Q: A tryptophan sits in a loop of the target, a DUF982 domain-containing protein from Rhizobium, and a nanobody is designed to lie against it. These are the sequences.

Target: MTPTAQLNRAICVQRGYLVDEVKTLDEVLEYLESWPQERRGLAYETLYRACREAAAGRFPVSAVAENFRRFVKRHHMLAETHPTRAFTN

Starting nanobody: QVQLVESGGGLVQAGGSLRLSCAASGFTDNILKMGWYRQAPGKEREFVAAIVVLTGRAYYADSVKGRFTISRDNAKNTVYLQMNSLKPEDTAVYYCAVLTFIGLPGFGLLLYWGQGTQVTVSS

Here is the predicted structure of the unmutated complex.
């Protein structure tokens, strides 16, 4: 069980002009557990299952990172890291 | 209607302490994080500390680690920042911030800001 496992890269989630960095499996789960119930469709359930399997050691954490990146991109929440952004966080 | 009300700012000597409070009301969406940013004159607003509502996990800027502690009162939807060992470089307007999911006009994340409270640390 690796609930604090490091993602192979930080996934940057946009919040206006600031960026929220997601760096661990626990942080991905915090996003998912806070996700509105009425918006938990198939893509959500697939990602959530992958996270649970990764926490149990049966699924690569790196695959969760890529799946989460695609998930937030699909919701238009993905941000790119920029030197200026790093200065502000 | 959404409202963030900060309190607890003021003037304090270096080495002193202050406790900031932020009461959040009117949120109907799922709050992800609550926290604090600060802005000194002529500088950009910078992250200070945040707490994840669901888990209580806390995050700190390197410049405040070990001196500041963020906490939350679940019953009141209120976040606190205990600031110890204050330095003149901590002088800034401190802003409460709430990161929440929104559903309208489209699904996303939004960061709400309070009006700010002045903290002045004299040498």
């Amino acid at each position: 069980m690796t609930p604090t496992a490091q993602l192979n890269r930080a996934i940057c989630v946009q919040r206006g002009y600031l960026v929220d960095e997601v760096k661990t499996l626990d942080e991905v789960l915090e996003y998912l557990e806070s996700w509105p119930q009425e918006r938990r469709g198939l893509a959500y359930e697939t990602l959530y299952r992958a996270c649970r399997e990764a926490a149990a050691g049966r699924f690569p954490v790196s695959a969760v990172a890529e799946n989460f990146r695609r998930f937030v991109k699909r919701h238009h929440m993905l941000a790119e890291t920029h030197p200026t952004r790093a200065f502000t966080n | 209607q959404v409202q963030l009300v900060e309190s607890g700012g003021g003037l304090v000597q270096a080495g002193g302490s202050l406790r900031l409070s932020c009461a959040a009301s009117g949120f109907t969406d799922n709050i992800l994080k609550m926290g604090w940013y600060r802005q000194a004159p002529g500088k950009e607003r910078e992250f200070v500390a945040a707490i994840v509502v669901l888990t209580g996990r806390a995050y700190y800027a390197d410049s405040v680690k070990g001196r500041f502690t963020i906490s939350r009162d679940n019953a009141k939807n209120t976040v606190y920042l205990q600031m110890n060992s204050l330095k003149p470089e901590d002088t800034a307007v401190y802003y409460c911030a709430v990161l929440t999911f929104i559903g309208l006009p489209g699904f996303g994340l939004l960061l709400y800001w309070g009006q700010g409270t002045q903290v002045t640390v004299s040498s």

How should I read the results?

A: All structures and outcomes are computed by a prediction model, so real binding may differ. Substitutions are always in the nanobody, numbered sequentially rather than by an antibody scheme.

Q: What does tryptophan do in place of both Asn30 and Phe101? Asn30 in CDR1 hydrogen-bonds to target Ser34, and Phe101 in CDR3 rests on target Ser34, Trp35, Pro36 and Met77.

A: Predicted affinity decreases sharply, and the model cannot place the nanobody reliably. Two bulky rings may crowd the same patch. The starting design remains the current lead.

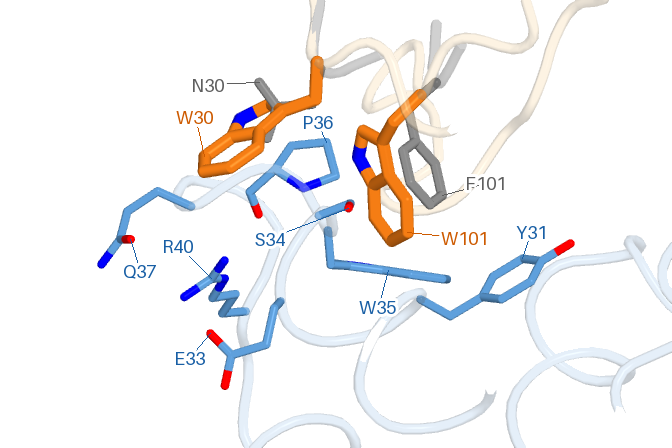
Tryptophans 30 and 101 overlaid near target Ser34 and Trp35, with old side chains gray, new ones orange and target residues blue. Throughout, dashed lines are the polar contacts of just the one model drawn; a bond that most other predictions lack is treated as absent in the text.

Q: What about lysine in place of Arg57, arginine in place of Tyr59 and proline in place of Leu109? The originals respectively pair with target Asp26 and Glu30, hydrogen-bond to Glu27, and touch Tyr31 and Met77.

A: This design scores far below the current lead, with no dependable pose. Proline may distort CDR3, though its effect is not isolated.

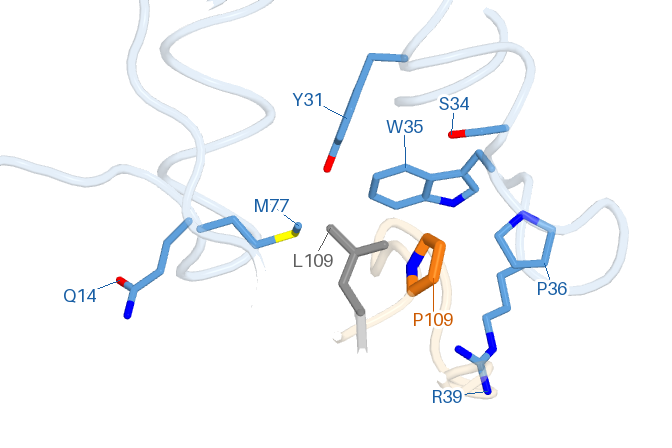
Proline in place of Leu109, with target Tyr31 and Met77.

Q: And tryptophan in place of Tyr59, with glutamate in place of Leu110? Tyr59 bonds to target Glu27, while Leu110 has no steady partner.

A: The design is more likely to bind, by the model, and becomes the current lead. Trp59 lies against target Phe87 and hydrogen-bonds to its backbone, while Glu110 forms a salt bridge with target Arg15. The nanobody's Lys33 and Tyr37 also reach Phe87, although Arg57 loses target Asp26. Both the aromatic contact and the charge pair plausibly help.

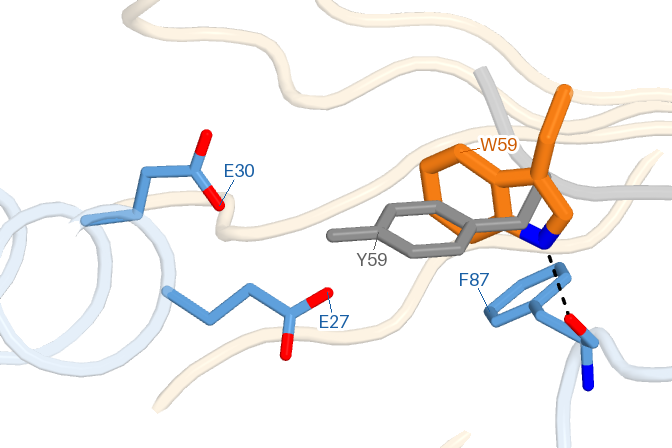
Tryptophan in place of Tyr59, with target Glu27, Glu30 and Phe87.

Q: How about isoleucine in place of Leu32, serine in place of Leu54 and tyrosine in place of Phe101? These touch target Tyr31, Glu33 and the Trp35 loop, respectively.

A: It falls far below the current lead, and its placement is uncertain. Serine gives up nonpolar surface and tyrosine adds a hydroxyl needing a partner, so either could be costly.

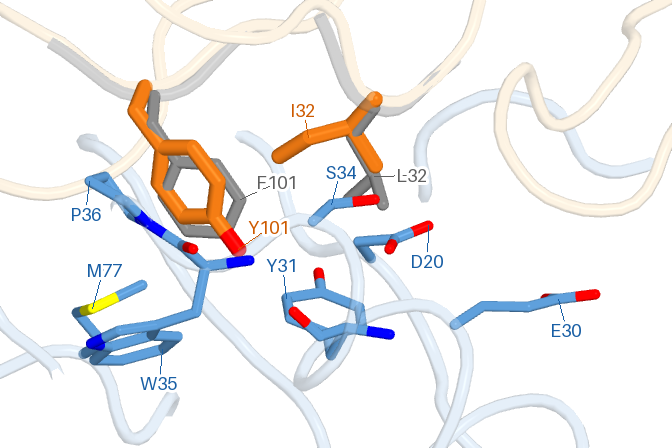
Tyr101 and Ile32 overlaid near target Tyr31 and Trp35.

Q: Suppose serine goes in place of Val52, which touches target Glu30, and leucine in place of Phe101, beside target Trp35?

A: Binding is much less likely, by the model, and no trustworthy complex emerges. Leucine keeps the hydrophobicity but lacks the flat ring, which may matter, as may the loss of valine's methyl groups.

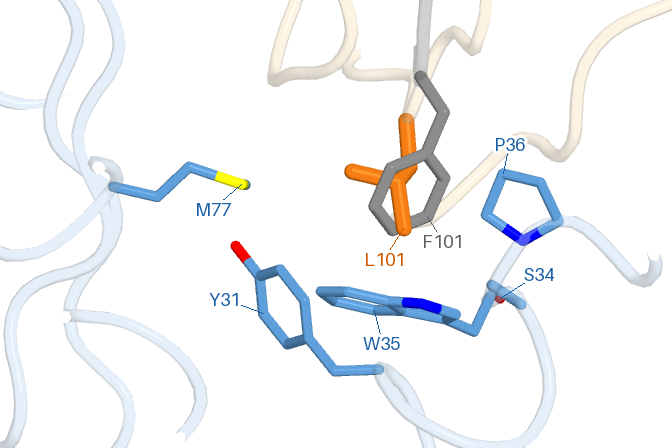
Leucine in place of Phe101, with target Trp35 and Pro36.

Q: What follows from alanine in place of Gly35 and isoleucine in place of Leu54? Gly35 in CDR1 only grazes target Phe87, and Leu54 in CDR2 leans on target Glu33.

A: Predicted affinity increases, and both substitutions carry forward. Ala35 now meets Phe87 and Ile54 keeps Glu33. The added methyl may fill a gap, but the nanobody's Phe47, Ala50 and Trp59 each lose an interaction with Phe87, so the contacts only partly explain the gain.

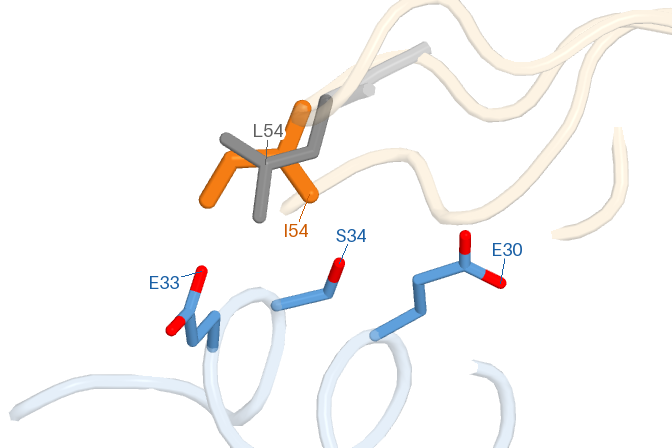
Isoleucine in place of Leu54, with target Glu30, Glu33 and Ser34.

Q: Take leucine in place of Ala50, lysine in place of Phe101 and aspartate in place of Phe107. Ala50 brushes target Thr88, and both phenylalanines cover target Trp35, Pro36 and Met77. What happens?

A: The design scores far below the current lead, without a credible pose. Charged groups are probably poor replacements for rings on this largely nonpolar patch.

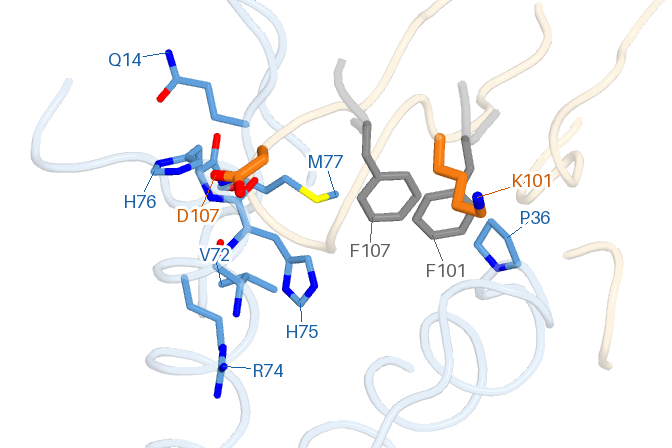
Lys101 and Asp107 overlaid near target Pro36, His75 and Met77.

Q: And isoleucine in place of Leu32, leucine in place of Val52 and histidine in place of Val53? Leu32 touches target Tyr31, Val52 touches target Glu30, and Val53 has no regular contact.

A: This one scores above the current lead and replaces it. Leu52 spans target Asp26, Glu27 and Glu30, suggesting that its extra reach suits the helix surface. Ile32 keeps Tyr31, and His53 just skims Glu30. The nanobody gains hydrogen bonds to target Ser34 and Thr88, while Arg57 loses its bridge to Glu30. Ile32 is tolerated here, so its earlier companions look like the likelier problem.

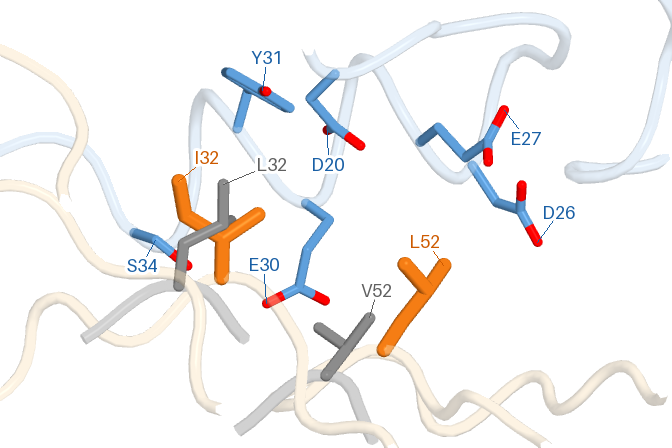
Ile32 and Leu52, with target Asp26, Glu27, Glu30 and Tyr31.

Q: What of tryptophan in place of Leu52, phenylalanine in place of Leu109 and tyrosine in place of Leu111? Leu52 lies on that helix, Leu109 touches target Val13, Tyr31 and Met77, and Leu111 touches target Leu18 and Phe87.

A: Predicted affinity decreases steeply, and the model settles on no pose. At least one of the rings may be too large for its space.

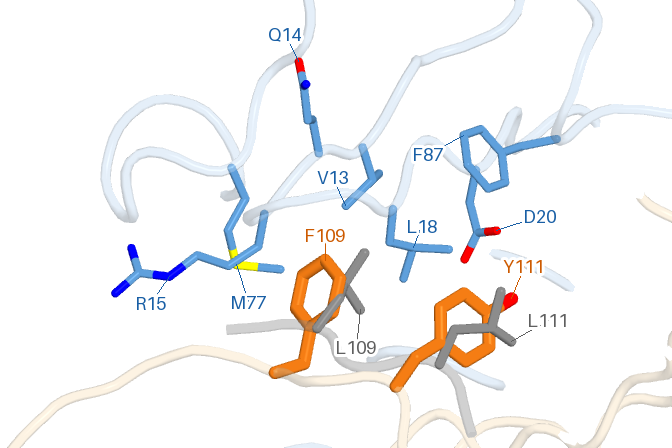
Phe109 and Tyr111, with target Val13, Leu18 and Phe87.

Q: How does valine fare in place of Gly106, with glutamate in place of Phe107 and methionine in place of Leu109? Gly106 grazes target Arg15, Phe107 covers target Trp35, Pro36, Arg39 and Met77, and Leu109 is as before.

A: The design is far less likely to bind, by the model. Val106 takes over Trp35, Pro36 and Arg39, while Glu107 makes only glancing contacts. Met109 adds target Gln14 and Leu18. These gains apparently cannot make up for the lost ring.

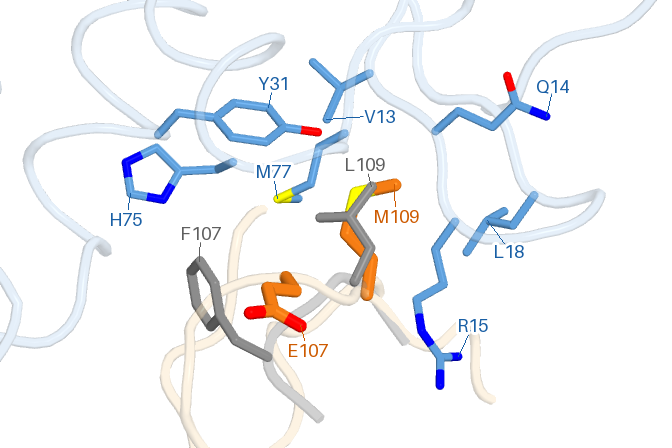
Met109 and Glu107, with target Arg15, Tyr31 and Met77.

Q: Consider serine in place of Lys33, glutamine in place of Arg57 and tyrosine in place of Phe107. Lys33 pairs with target Asp20 and contacts Phe87 and Thr88, Arg57 pairs with target Asp26 and Glu27, and Phe107 covers the Trp35 loop. What results?

A: It scores far below the current lead. The nanobody adopts another pose, with Ser33 at target Thr46, Gln57 at target Glu53 and Tyr107 at target Arg70. Removing two positive charges probably weakens the match to the original acidic site.

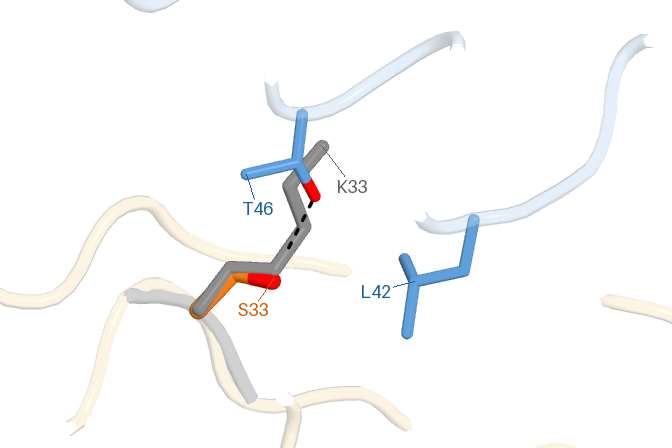
Serine in place of Lys33, with the old binder laid onto the variant's pose near target Leu42 and Thr46.

Q: What about arginine in place of Thr55, phenylalanine in place of Leu109 and valine in place of Leu111? Thr55 hydrogen-bonds to target Glu30, and the leucines sit by target Val13 and Leu18, respectively.

A: Predicted affinity increases, making this the current lead. Arg55 keeps the backbone bond to Glu30, lies along target Asp26 and Leu29, and forms a salt bridge with target Glu33, a natural match for this acidic helix. Phe109 spreads over target Val13, Gln14, Arg15, Leu18 and Met77, while Val111 retains Leu18 and Phe87. Phe109 earlier came with two other large rings, so the smaller neighbor may give it room.

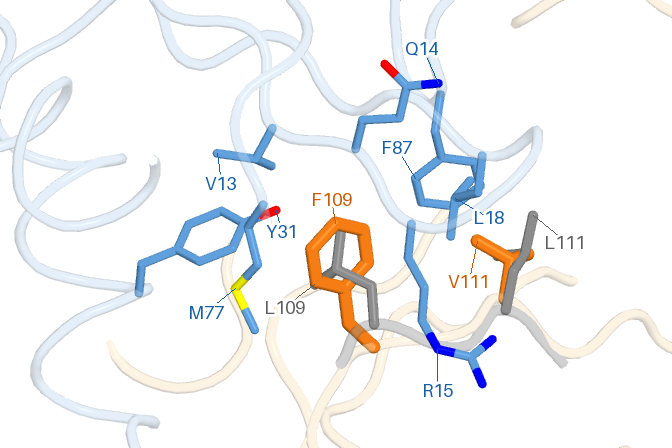
Phe109 and Val111, with target Val13, Arg15, Leu18 and Phe87.

Q: And phenylalanine in place of Leu52, isoleucine in place of Gly108 and aspartate in place of Glu110? Leu52 lies on the acidic helix, Gly108 skims target Arg15 and Met77, and Glu110 pairs with Arg15.

A: Binding becomes much less likely, by the model, and the pose is unresolved. A ring at 52 may again be too bulky, isoleucine may strain the loop, or the shorter aspartate may miss Arg15.

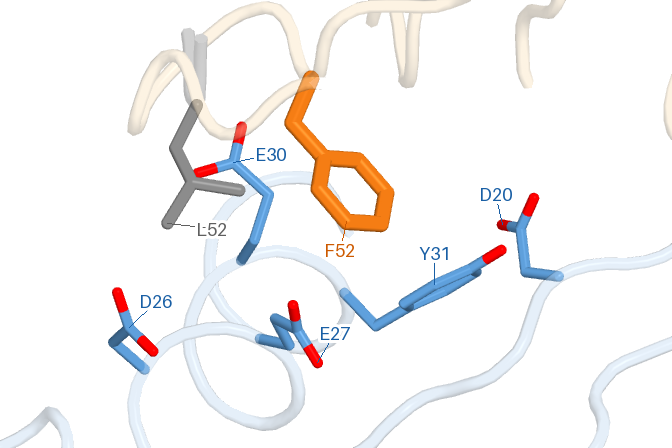
Phenylalanine in place of Leu52, with target Asp26, Glu27 and Glu30.

Q: What if glutamate goes in place of Lys33, valine in place of Gly108 and glutamine in place of Glu110? Lys33 and Glu110 pair with target Asp20 and Arg15, and Gly108 lies near Arg15.

A: The design lands far below the current lead, with no reliable placement. Neither salt bridge can form, and Glu33 on the nanobody would probably repel Asp20.

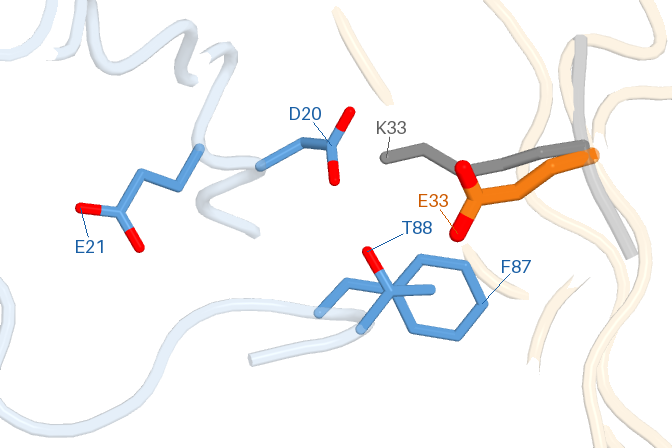
Glutamate in place of Lys33, overlaid near target Asp20 and Glu21.

Q: How about tyrosine in place of Lys33, valine in place of Ile54 and lysine in place of Leu99? Lys33 and Leu99 both contact target Asp20 and Phe87, and Ile54 touches target Glu30 and Glu33.

A: Predicted affinity decreases greatly, leaving no convincing complex. A lysine at 99 does not appear to stand in for Lys33, though the other substitutions cloud that reading.

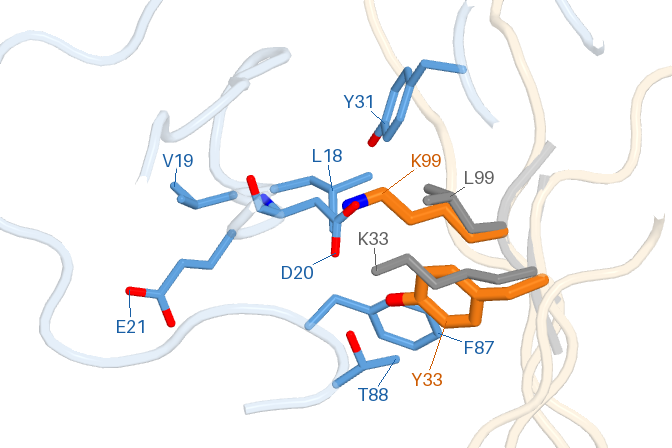
Tyr33 and Lys99 overlaid near target Asp20 and Phe87.

Q: And aspartate in place of Ile54, with glycine in place of Arg55? Both originals contact target Glu30 and Glu33.

A: It scores far below the current lead, and the model finds no firm pose. Adding an acid while removing a base likely sets CDR2 against the negatively charged helix.

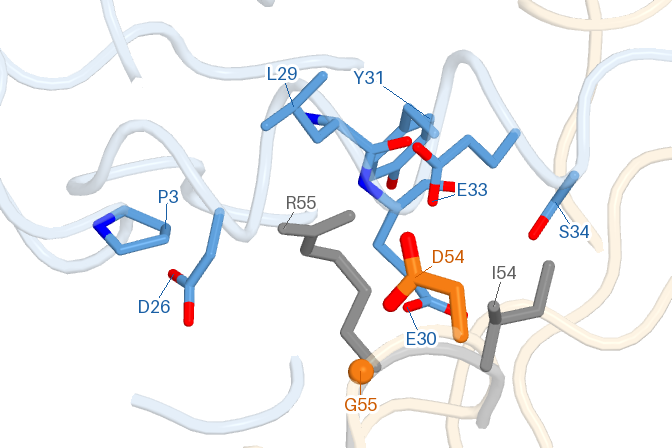
Asp54 and Gly55 overlaid near target Glu30 and Glu33.

Q: Which design comes out best overall?

A: The one that adds Arg55, Phe109 and Val111 to the retained Ile32, Ala35, Leu52, His53, Ile54, Trp59 and Glu110. It scores far above the start, with a confidently predicted interface.

Its sequence: QVQLVESGGGLVQAGGSLRLSCAASGFTDNIIKMAWYRQAPGKEREFVAAILHIRGRAWYADSVKGRFTISRDNAKNTVYLQMNSLKPEDTAVYYCAVLTFIGLPGFGFEVYWGQGTQVTVSS

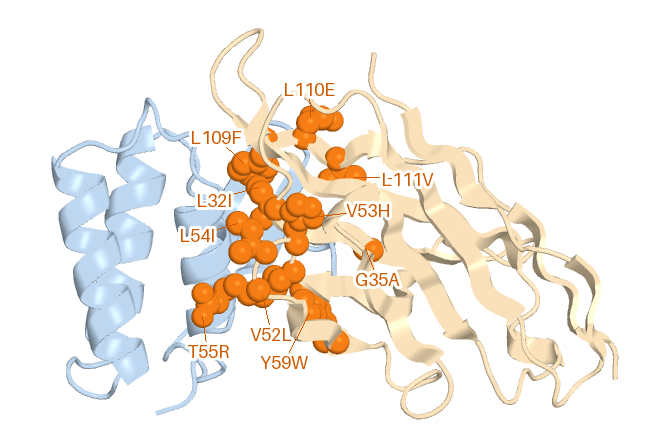
The final complex, with the target pale blue, the nanobody pale orange and side chains that differ from the start as orange spheres.

Q: What does this target want from a binder?

A: The predictions favor complementary charges: Lys33 for target Asp20, Arg55 and Arg57 for the acidic helix, and Glu110 for target Arg15. They favor aliphatic side chains at 52 and 54 along that helix, phenylalanines at 101 and 107 over target Trp35 and Pro36, and Phe109 with a compact Val111 by target Leu18. Target Phe87 and Thr88 suit a largely nonpolar cradle that includes the nanobody's Tyr37, Trp59 and Leu99.

Since substitutions always come in groups, individual effects remain inferences. Still, the predictions argue against replacing Lys33, Phe101 or Phe107, putting a ring at 52, or turning an acid toward the target's own acidic residues.